Researcher: The target is cytochrome c556 from Rhodobacterales, and the binder is a nanobody.

Target sequence: MNRTTLAIGIALALVAGGALAHSGVKNATVLARMELMKDMGRQMKVLGRMDKGFINFDAGAVQVAVARIAVLAEKTPTLFEAPAQDPNSEALPVIWDDFSTFAQEAQALEMVTARLTIVQQIDLHPALKQLGAACKSCHGRFRK

Starting nanobody, numbered sequentially along the chain: EVQLVESGGGLVQAGGSLRLSCVASGITSRLRIMAWYRQPPGNERDWVATILRENPQYADSVKGRFTVSRDNAKNTLYLQMNSLEPEDTATYYCWDFYHEIWGQGTLVTVSS

This is the structural model for those sequences.
């Protein structure tokens, strides 16, 4: 039995497990919030890369990215409802001082996704401006 | 905890129509964003249509021929397929974005 093959399989599993750990973040709720915002950013990046022509326009891929942003926006108020903080988190305590406004910002992003029509590449730029404005509105008050 | 079951597939002549159903069961309060995909024989799954709340979007190949809709009282997503072409032959899958689950699929065969 060749142990080299087994070691390769183990290394892949360890790399995957290692990718789930974030530097210094111990609170599982805070970690989930950080992962939600990273996933949001990944979807915005997919749309941005199509807009700039770094990858080919694909209407199906656009629908996946927009739908994922909508789902993540829908999950945001529930995930952030309980106060929890970590020194490594960029989330501001004011979220819980003015949670109704925070939840409204998340709902506004979801509603932007529901109103978008993206059928060809030229539609991406105005769509990204709308999505980006909603992101900036929330981050200007609630993120470091 | 959510299950999706598609039905309504079958054999139909080119130019004909079918209506597919996707019935959701379990905890269904988060079924705002759903889609239809299809997998032609020997090929990858292709996006067909998405409905986000009440805003439908369609792949170019099906625009004007297919209509996605839903009945929230029945927890059912529909795909009305008109003017069917042999190229529409595929297994059609329902997908829910929130729960990230597929149905089992329903086969549509369009004969020339």
């Amino acid at each position: 039995m060749n142990r080299t093959t087994l070691a390769i399989g183990i290394a892949l599993a360890l790399v995957a497990g290692g990718a789930l750990a974030h530097s210094g973040v111990k609170n599982a709720t805070v970690l989930a919030r950080m992962e939600l915002m990273k996933d949001m950013g990944r979807q915005m990046k997919v749309l941005g890369r199509m807009d700039k022509g770094f990858i080919n326009f694909d209407a199906g891929a656009v629908q996946v990215a927009v739908a994922r942003i909508a789902v993540l926006a829908e999950k945001t108020p529930t995930l952030f409802e309980a106060p929890a903080q970590d020194p490594n988190s960029e989330a501001l305590p004011v979220i819980w001082d003015d949670f109704s406004t925070f939840a409204q910002e998340a709902q506004a992003l979801e509603m932007v996704t529901a109103r978008l029509t993206i059928v060809q590449q030229i539609d991406l730029h105005p769509a990204l401006k709308q999505l980006g404005a909603a992101c900036k509105s929330c981050h200007g008050r609630f993120r470091k | 905890e959510v299950q999706l079951v598609e039905s309504g597939g079958g054999l139909v002549q080119a130019g004909g129509s079918l209506r597919l159903s996707c019935v959701a069961s379990g905890i269904t309060s988060r079924l705002r964003i759903m889609a239809w995909y299809r997998q032609p024989p020997g090929n990858e799954r292709d996006w067909v249509a998405t409905i986000l709340r009440e805003n439908p979007q369609y792949a170019d190949s099906v625009k004007g021929r297919f209509t996605v809709s839903r009945d929230n009282a029945k927890n059912t997503l529909y795909l009305q397929m008109n003017s069917l072409e042999p190229e529409d032959t595929a297994t059609y899958y329902c997908w829910d974005f929130y729960h990230e689950i597929w149905g089992q699929g329903t086969l549509v065969t369009v004969s020339s």

Modeller: All structures and binding effects here are predictions from computer-built interfaces, not measurements.

Researcher: In the first trial, how would I33L, in CDR1, change the binder's engagement with the target?

Modeller: It greatly weakens predicted engagement. The binder's Ile33 rests on the target's Ala67, Ala70 and Val71, a nonpolar patch of helix. With leucine, no reliable complex emerges. The two side chains are equally large but branch differently, so shape probably matters here.

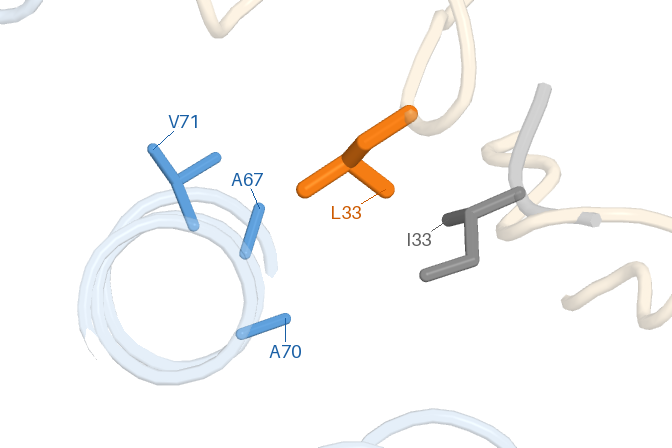
I33L beside target Ala67, Ala70 and Val71, with the old side chain gray, the new one orange and the target's residues blue. Only one of the repeated predictions is pictured each time, with dashes for its possible hydrogen bonds; the description keeps to bonds found in a majority of the models.

Researcher: Would R32K, Q57E and Y98A together be a gain or a loss for binding?

Modeller: A large predicted loss. In the parent, still the starting design, Arg32 in CDR1 forms salt bridges with the target's Glu74 and Glu110. Gln57 in CDR2 lies against target Gln63, and Tyr98 in CDR3 covers target Val71, Glu74 and Lys75. The changes shorten a positive side chain, add a negative charge and remove a ring. The variant has no dependable placement, and the blame can't be divided.

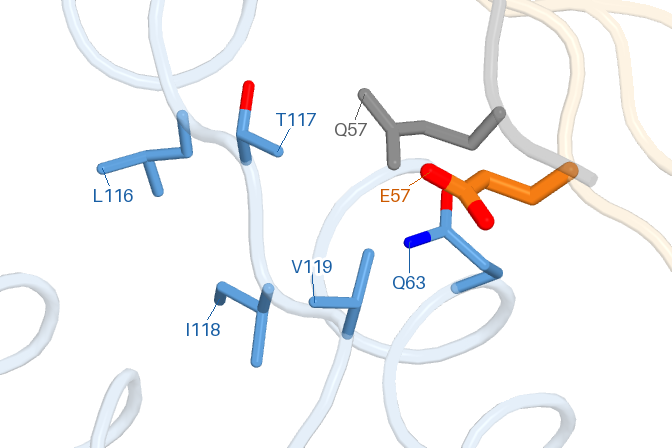
Q57E with target Gln63, Leu116, Thr117, Ile118 and Val119.

Researcher: Does L52Y, in CDR2, reduce the binder's affinity?

Modeller: Yes, predicted affinity falls sharply. Leu52 sits against the target's Ala70, Thr113 and Ala114, between two helices. The tyrosine variant finds no convincing fit, perhaps because a rigid ring is too bulky for that space.

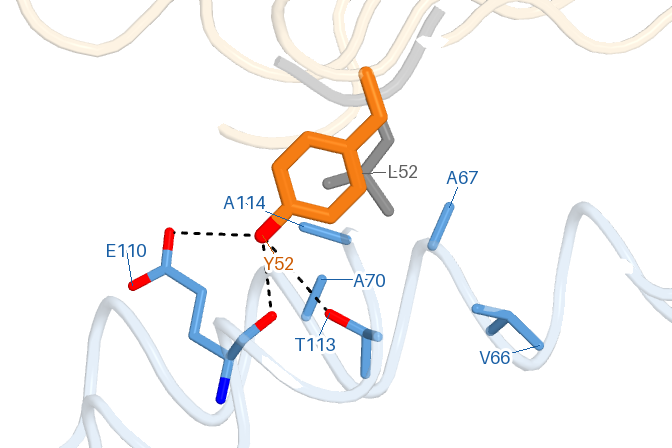
L52Y with target Val66, Ala67, Ala70, Glu110, Thr113 and Ala114.

Researcher: Suppose I claim that R32G, I33P and L52G together make a better binder than the parent. Do you agree?

Modeller: I disagree; it is predicted to bind far worse. The glycines strip away Arg32's salt bridges and Leu52's nonpolar contacts, while proline constrains the CDR1 backbone. How the variant would sit on the target is uncertain, and this trial can't judge any of the changes alone.

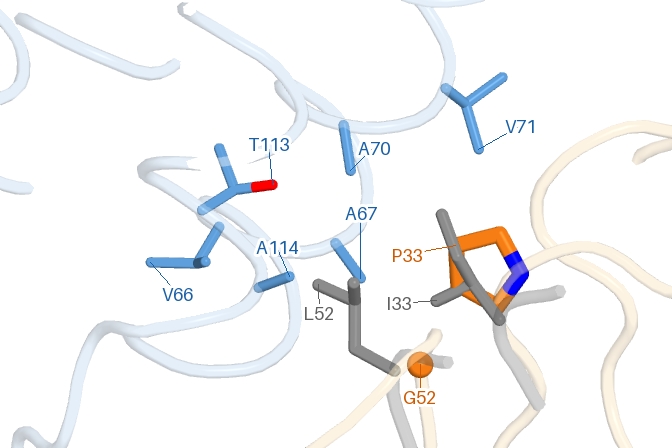
I33P and L52G with target Val66, Ala67, Ala70, Val71, Thr113 and Ala114.

Researcher: What would N55A, in CDR2, do to engagement?

Modeller: It weakens it greatly in the prediction. Asn55 leans on the target's Ala114 and hydrogen-bonds to the backbone of Ala114 and Leu116, where a helix gives way to a loop. Alanine's side chain can't make those bonds, which may be why no trustworthy complex appears.

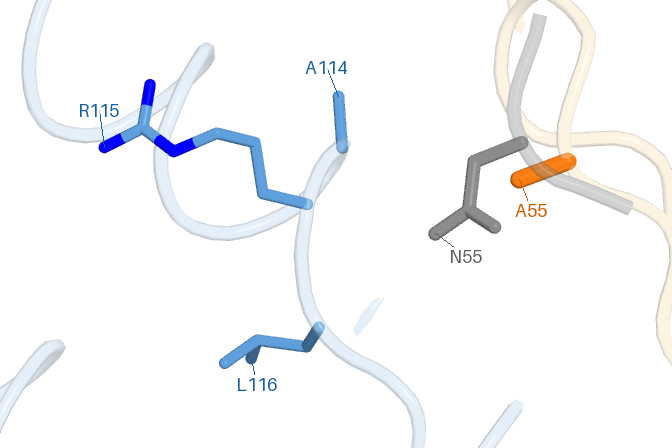
N55A with target Ala114, Arg115 and Leu116.

Researcher: Is F97W, in CDR3, a gain or a loss?

Modeller: A heavy loss, as modelled. Phe97 lies on the target's Val64 and Ala67, and the tryptophan variant has no well-defined binding position. I infer that the larger double ring is hard to accommodate against this helix.

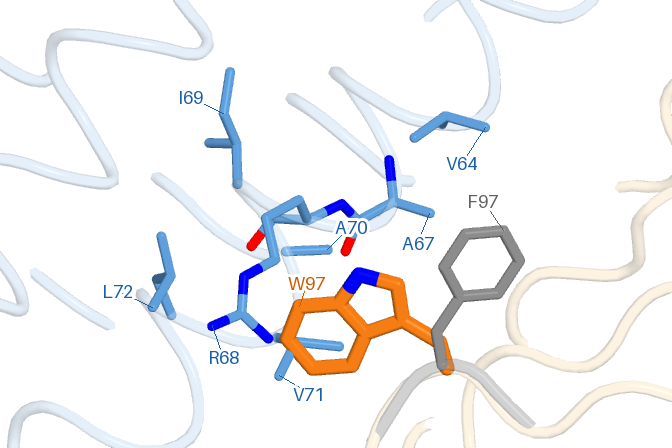
F97W, with the variant laid onto the earlier design's pose, beside target Val64, Ala67, Arg68, Ile69, Ala70, Val71 and Leu72.

Researcher: Does H99Y, also in CDR3, lower affinity?

Modeller: No, it raises predicted affinity, and this variant becomes the parent. Neither histidine nor tyrosine touches the target steadily, but other contacts shift. The binder's Thr50 gains contact with target Gln63, and Arg53 with Ala114. Leu52 trades Ala70 and Ala114 for Ala67, and Arg32 stops resting against Glu74. The effect may be indirect, through loop shape; the contacts don't settle it.

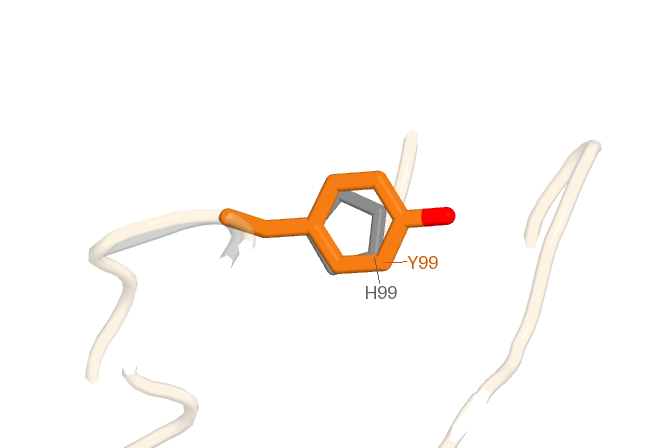
H99Y, with no target residue close enough to be drawn.

Researcher: My next claim is that T50V, in CDR2, improves on this parent.

Modeller: I disagree; it is expected to bind far worse. Valine still meets the target's Gln63, but lacks threonine's hydroxyl, which may suit that polar neighbour. The binder's Arg30 and Leu31 gain backbone hydrogen bonds to target Glu74, and Arg30 a salt bridge to Glu110. However, Arg32 loses its bridge to Glu74, framework Trp47 leaves Ala59, and Gln57 leaves Thr117. New polar contacts need not mean a better interface.

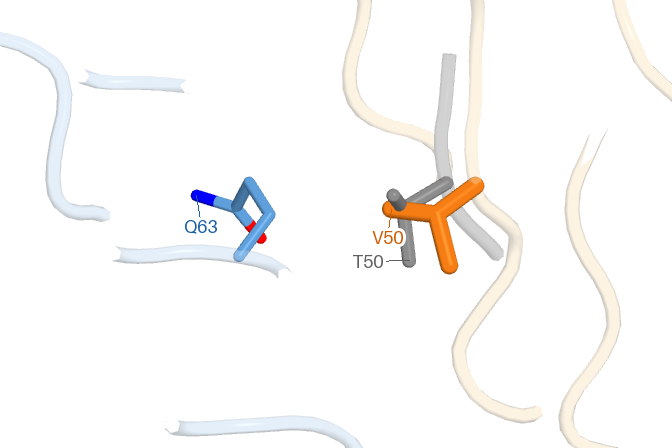
T50V beside target Gln63.

Researcher: How would N55Q affect engagement?

Modeller: Predicted engagement becomes much weaker. Glutamine keeps the amide but is one carbon longer. It only grazes the target's Ala114, the backbone hydrogen bonds disappear, and the binder's Leu52 loses target Ala67. Together with the alanine result, this suggests the site needs an amide at just asparagine's reach.

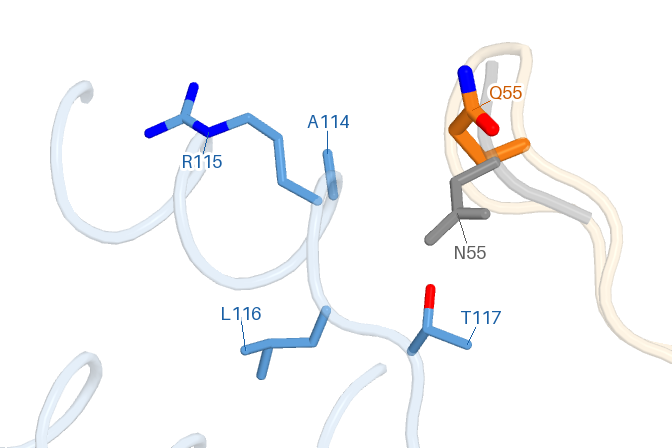
N55Q with target Ala114, Arg115, Leu116 and Thr117.

Researcher: Would L52F be a gain or a loss?

Modeller: A large computed loss. Phenylalanine keeps leucine's contacts with the target's Val66, Ala67 and Thr113 and adds Ala114. The binder's Gln57 gains hydrogen bonds to target Gln63 and the Leu116 backbone, and Arg32 settles against Glu74. But Ile33 loses Val71, Thr50 loses Gln63, and Arg53 loses Ala114. The ring seems to displace its neighbours, consistent with the tyrosine result.

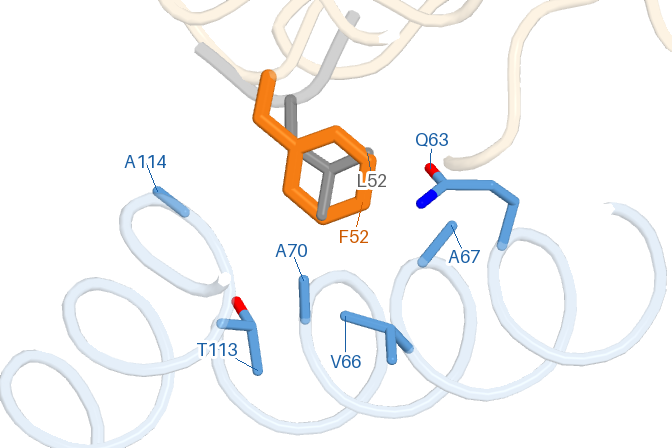
L52F with target Gln63, Val66, Ala67, Ala70, Thr113 and Ala114.

Researcher: Does L52I reduce affinity?

Modeller: No, predicted affinity rises greatly, so L52I joins H99Y in the parent. Isoleucine keeps the target's Val66, Ala67 and Thr113 and also reaches Ala70 and Ala114. Branching nearer the backbone probably lets it fill the space between the helices without a ring's bulk. The gain comes even though the binder's Glu100 loses its salt bridge to target Arg68.

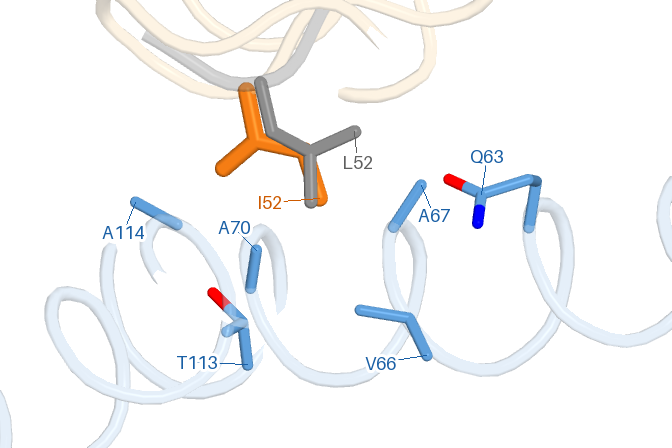
L52I with target Gln63, Val66, Ala67, Ala70, Thr113 and Ala114.

Researcher: Say I claim that Y98V binds better than the parent. Agree or disagree?

Modeller: Disagree; it binds worse in the prediction. Tyr98 lies across the target's Glu74 and Lys75, whereas valine only brushes them and Val71. The bridge from binder Glu100 to target Arg68 returns, but valine is probably too short to cover this stretch of helix.

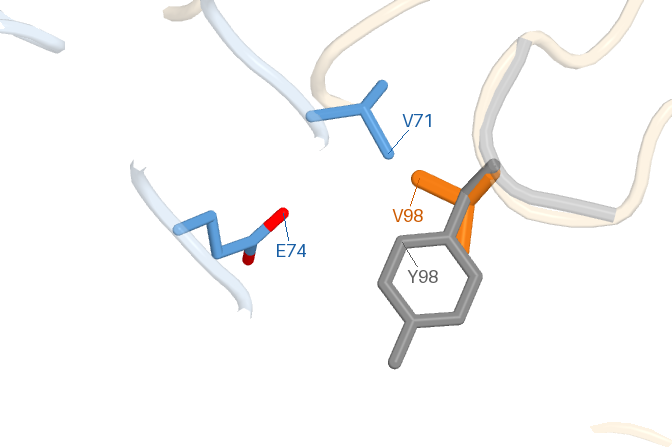
Y98V, with the old binder laid onto the new pose, beside target Val71 and Glu74.

Researcher: How would R30G, I33P and Y98R together change engagement?

Modeller: They strengthen predicted engagement, and all three are carried forward. In CDR1, Gly30 gives up arginine's contact and salt bridge with the target's Glu74, while Pro33 keeps Ala67 and Val71 but not Ala70. Arg98 now supplies a bridge to Glu74 and lies along Val71 and Lys75, despite sharing that lysine's positive charge. Pairing Glu74 from CDR3 may help, but this trial can't apportion the credit.

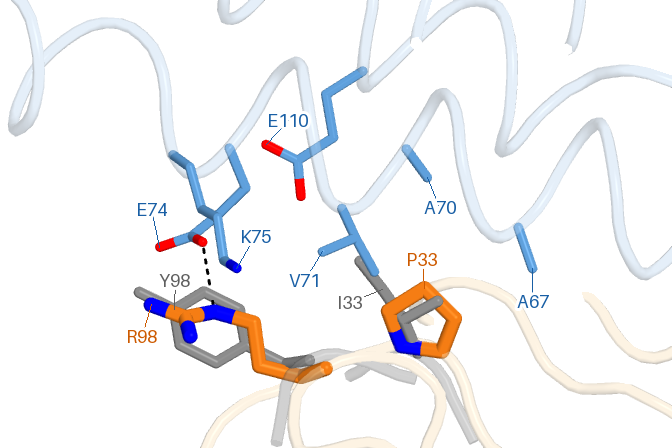
I33P and Y98R with target Ala67, Ala70, Val71, Glu74, Lys75 and Glu110.

Researcher: Would P33I, restoring the original residue, be a gain or a loss?

Modeller: A predicted loss. Isoleucine regains the target's Ala70, and the binder's Ile52 picks up Ala70 and Thr113, while Arg98 loses Lys75. Those added contacts don't explain the decline. This trial does isolate proline as the better choice in this parent, possibly because it steadies CDR1.

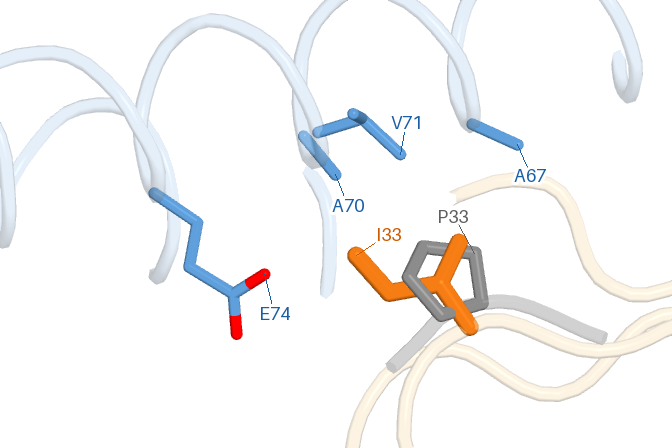
P33I with target Ala67, Ala70, Val71 and Glu74.

Researcher: Do P33Q, R53V and F97L together reduce affinity?

Modeller: Yes, computed affinity drops steeply. Gln33 trades the target's Ala67 for Ala70 and hydrogen-bonds to Glu110. In CDR2, Val53 still touches target Glu110, Met111 and Ala114, but lacks arginine's salt bridge to Glu110. Leu97 keeps Ala67 and loses Val64. Elsewhere, the binder's Arg32 gains a bridge to Glu110, Arg98 shifts its packing from Lys75 to Glu74, and Thr50 leaves Gln63. The lost bridge and thinner nonpolar cover are plausible causes, though no change is isolated.

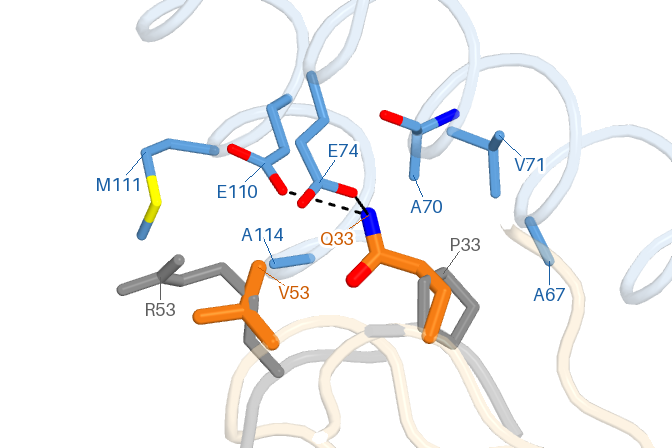
P33Q and R53V with target Ala67, Ala70, Val71, Glu74, Glu110, Met111 and Ala114.

Researcher: Which design is best overall?

Modeller: The one carrying R30G, I33P, L52I, Y98R and H99Y. It is predicted to bind far better than the start, with a confidently modelled interface.

Its sequence is: EVQLVESGGGLVQAGGSLRLSCVASGITSGLRPMAWYRQPPGNERDWVATIIRENPQYADSVKGRFTVSRDNAKNTLYLQMNSLEPEDTATYYCWDFRYEIWGQGTLVTVSS

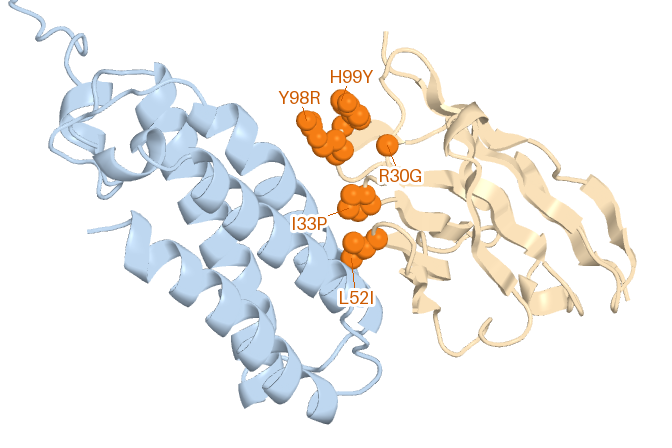
The whole final complex, with the target pale blue, the binder pale orange and side chains that differ from the start as orange spheres.

Researcher: What does this target want from a binder?

Modeller: The predictions favor closely fitted nonpolar side chains over the target's Val64, Val66, Ala67, Val71 and Ala114. On the binder, that means compact Pro33, branched Ile52 and the single ring of Phe97.

Around that core, they favor Asn55 for its hydrogen bond to the target's Ala114 backbone, and Thr50 against Gln63, which Trp47 and Gln57 also touch. Long, positive Arg53 and Arg98 pair with target Glu110 and Glu74, though neither is tested alone. Tyr99 helps without steady contact.

They disfavor aromatic rings at binder position 52, tryptophan at 97, leucine at 33, valine at 50 or 98, and shortening or lengthening Asn55. On this surface, predicted binding appears to depend more on side-chain shape and reach than on simply adding contacts.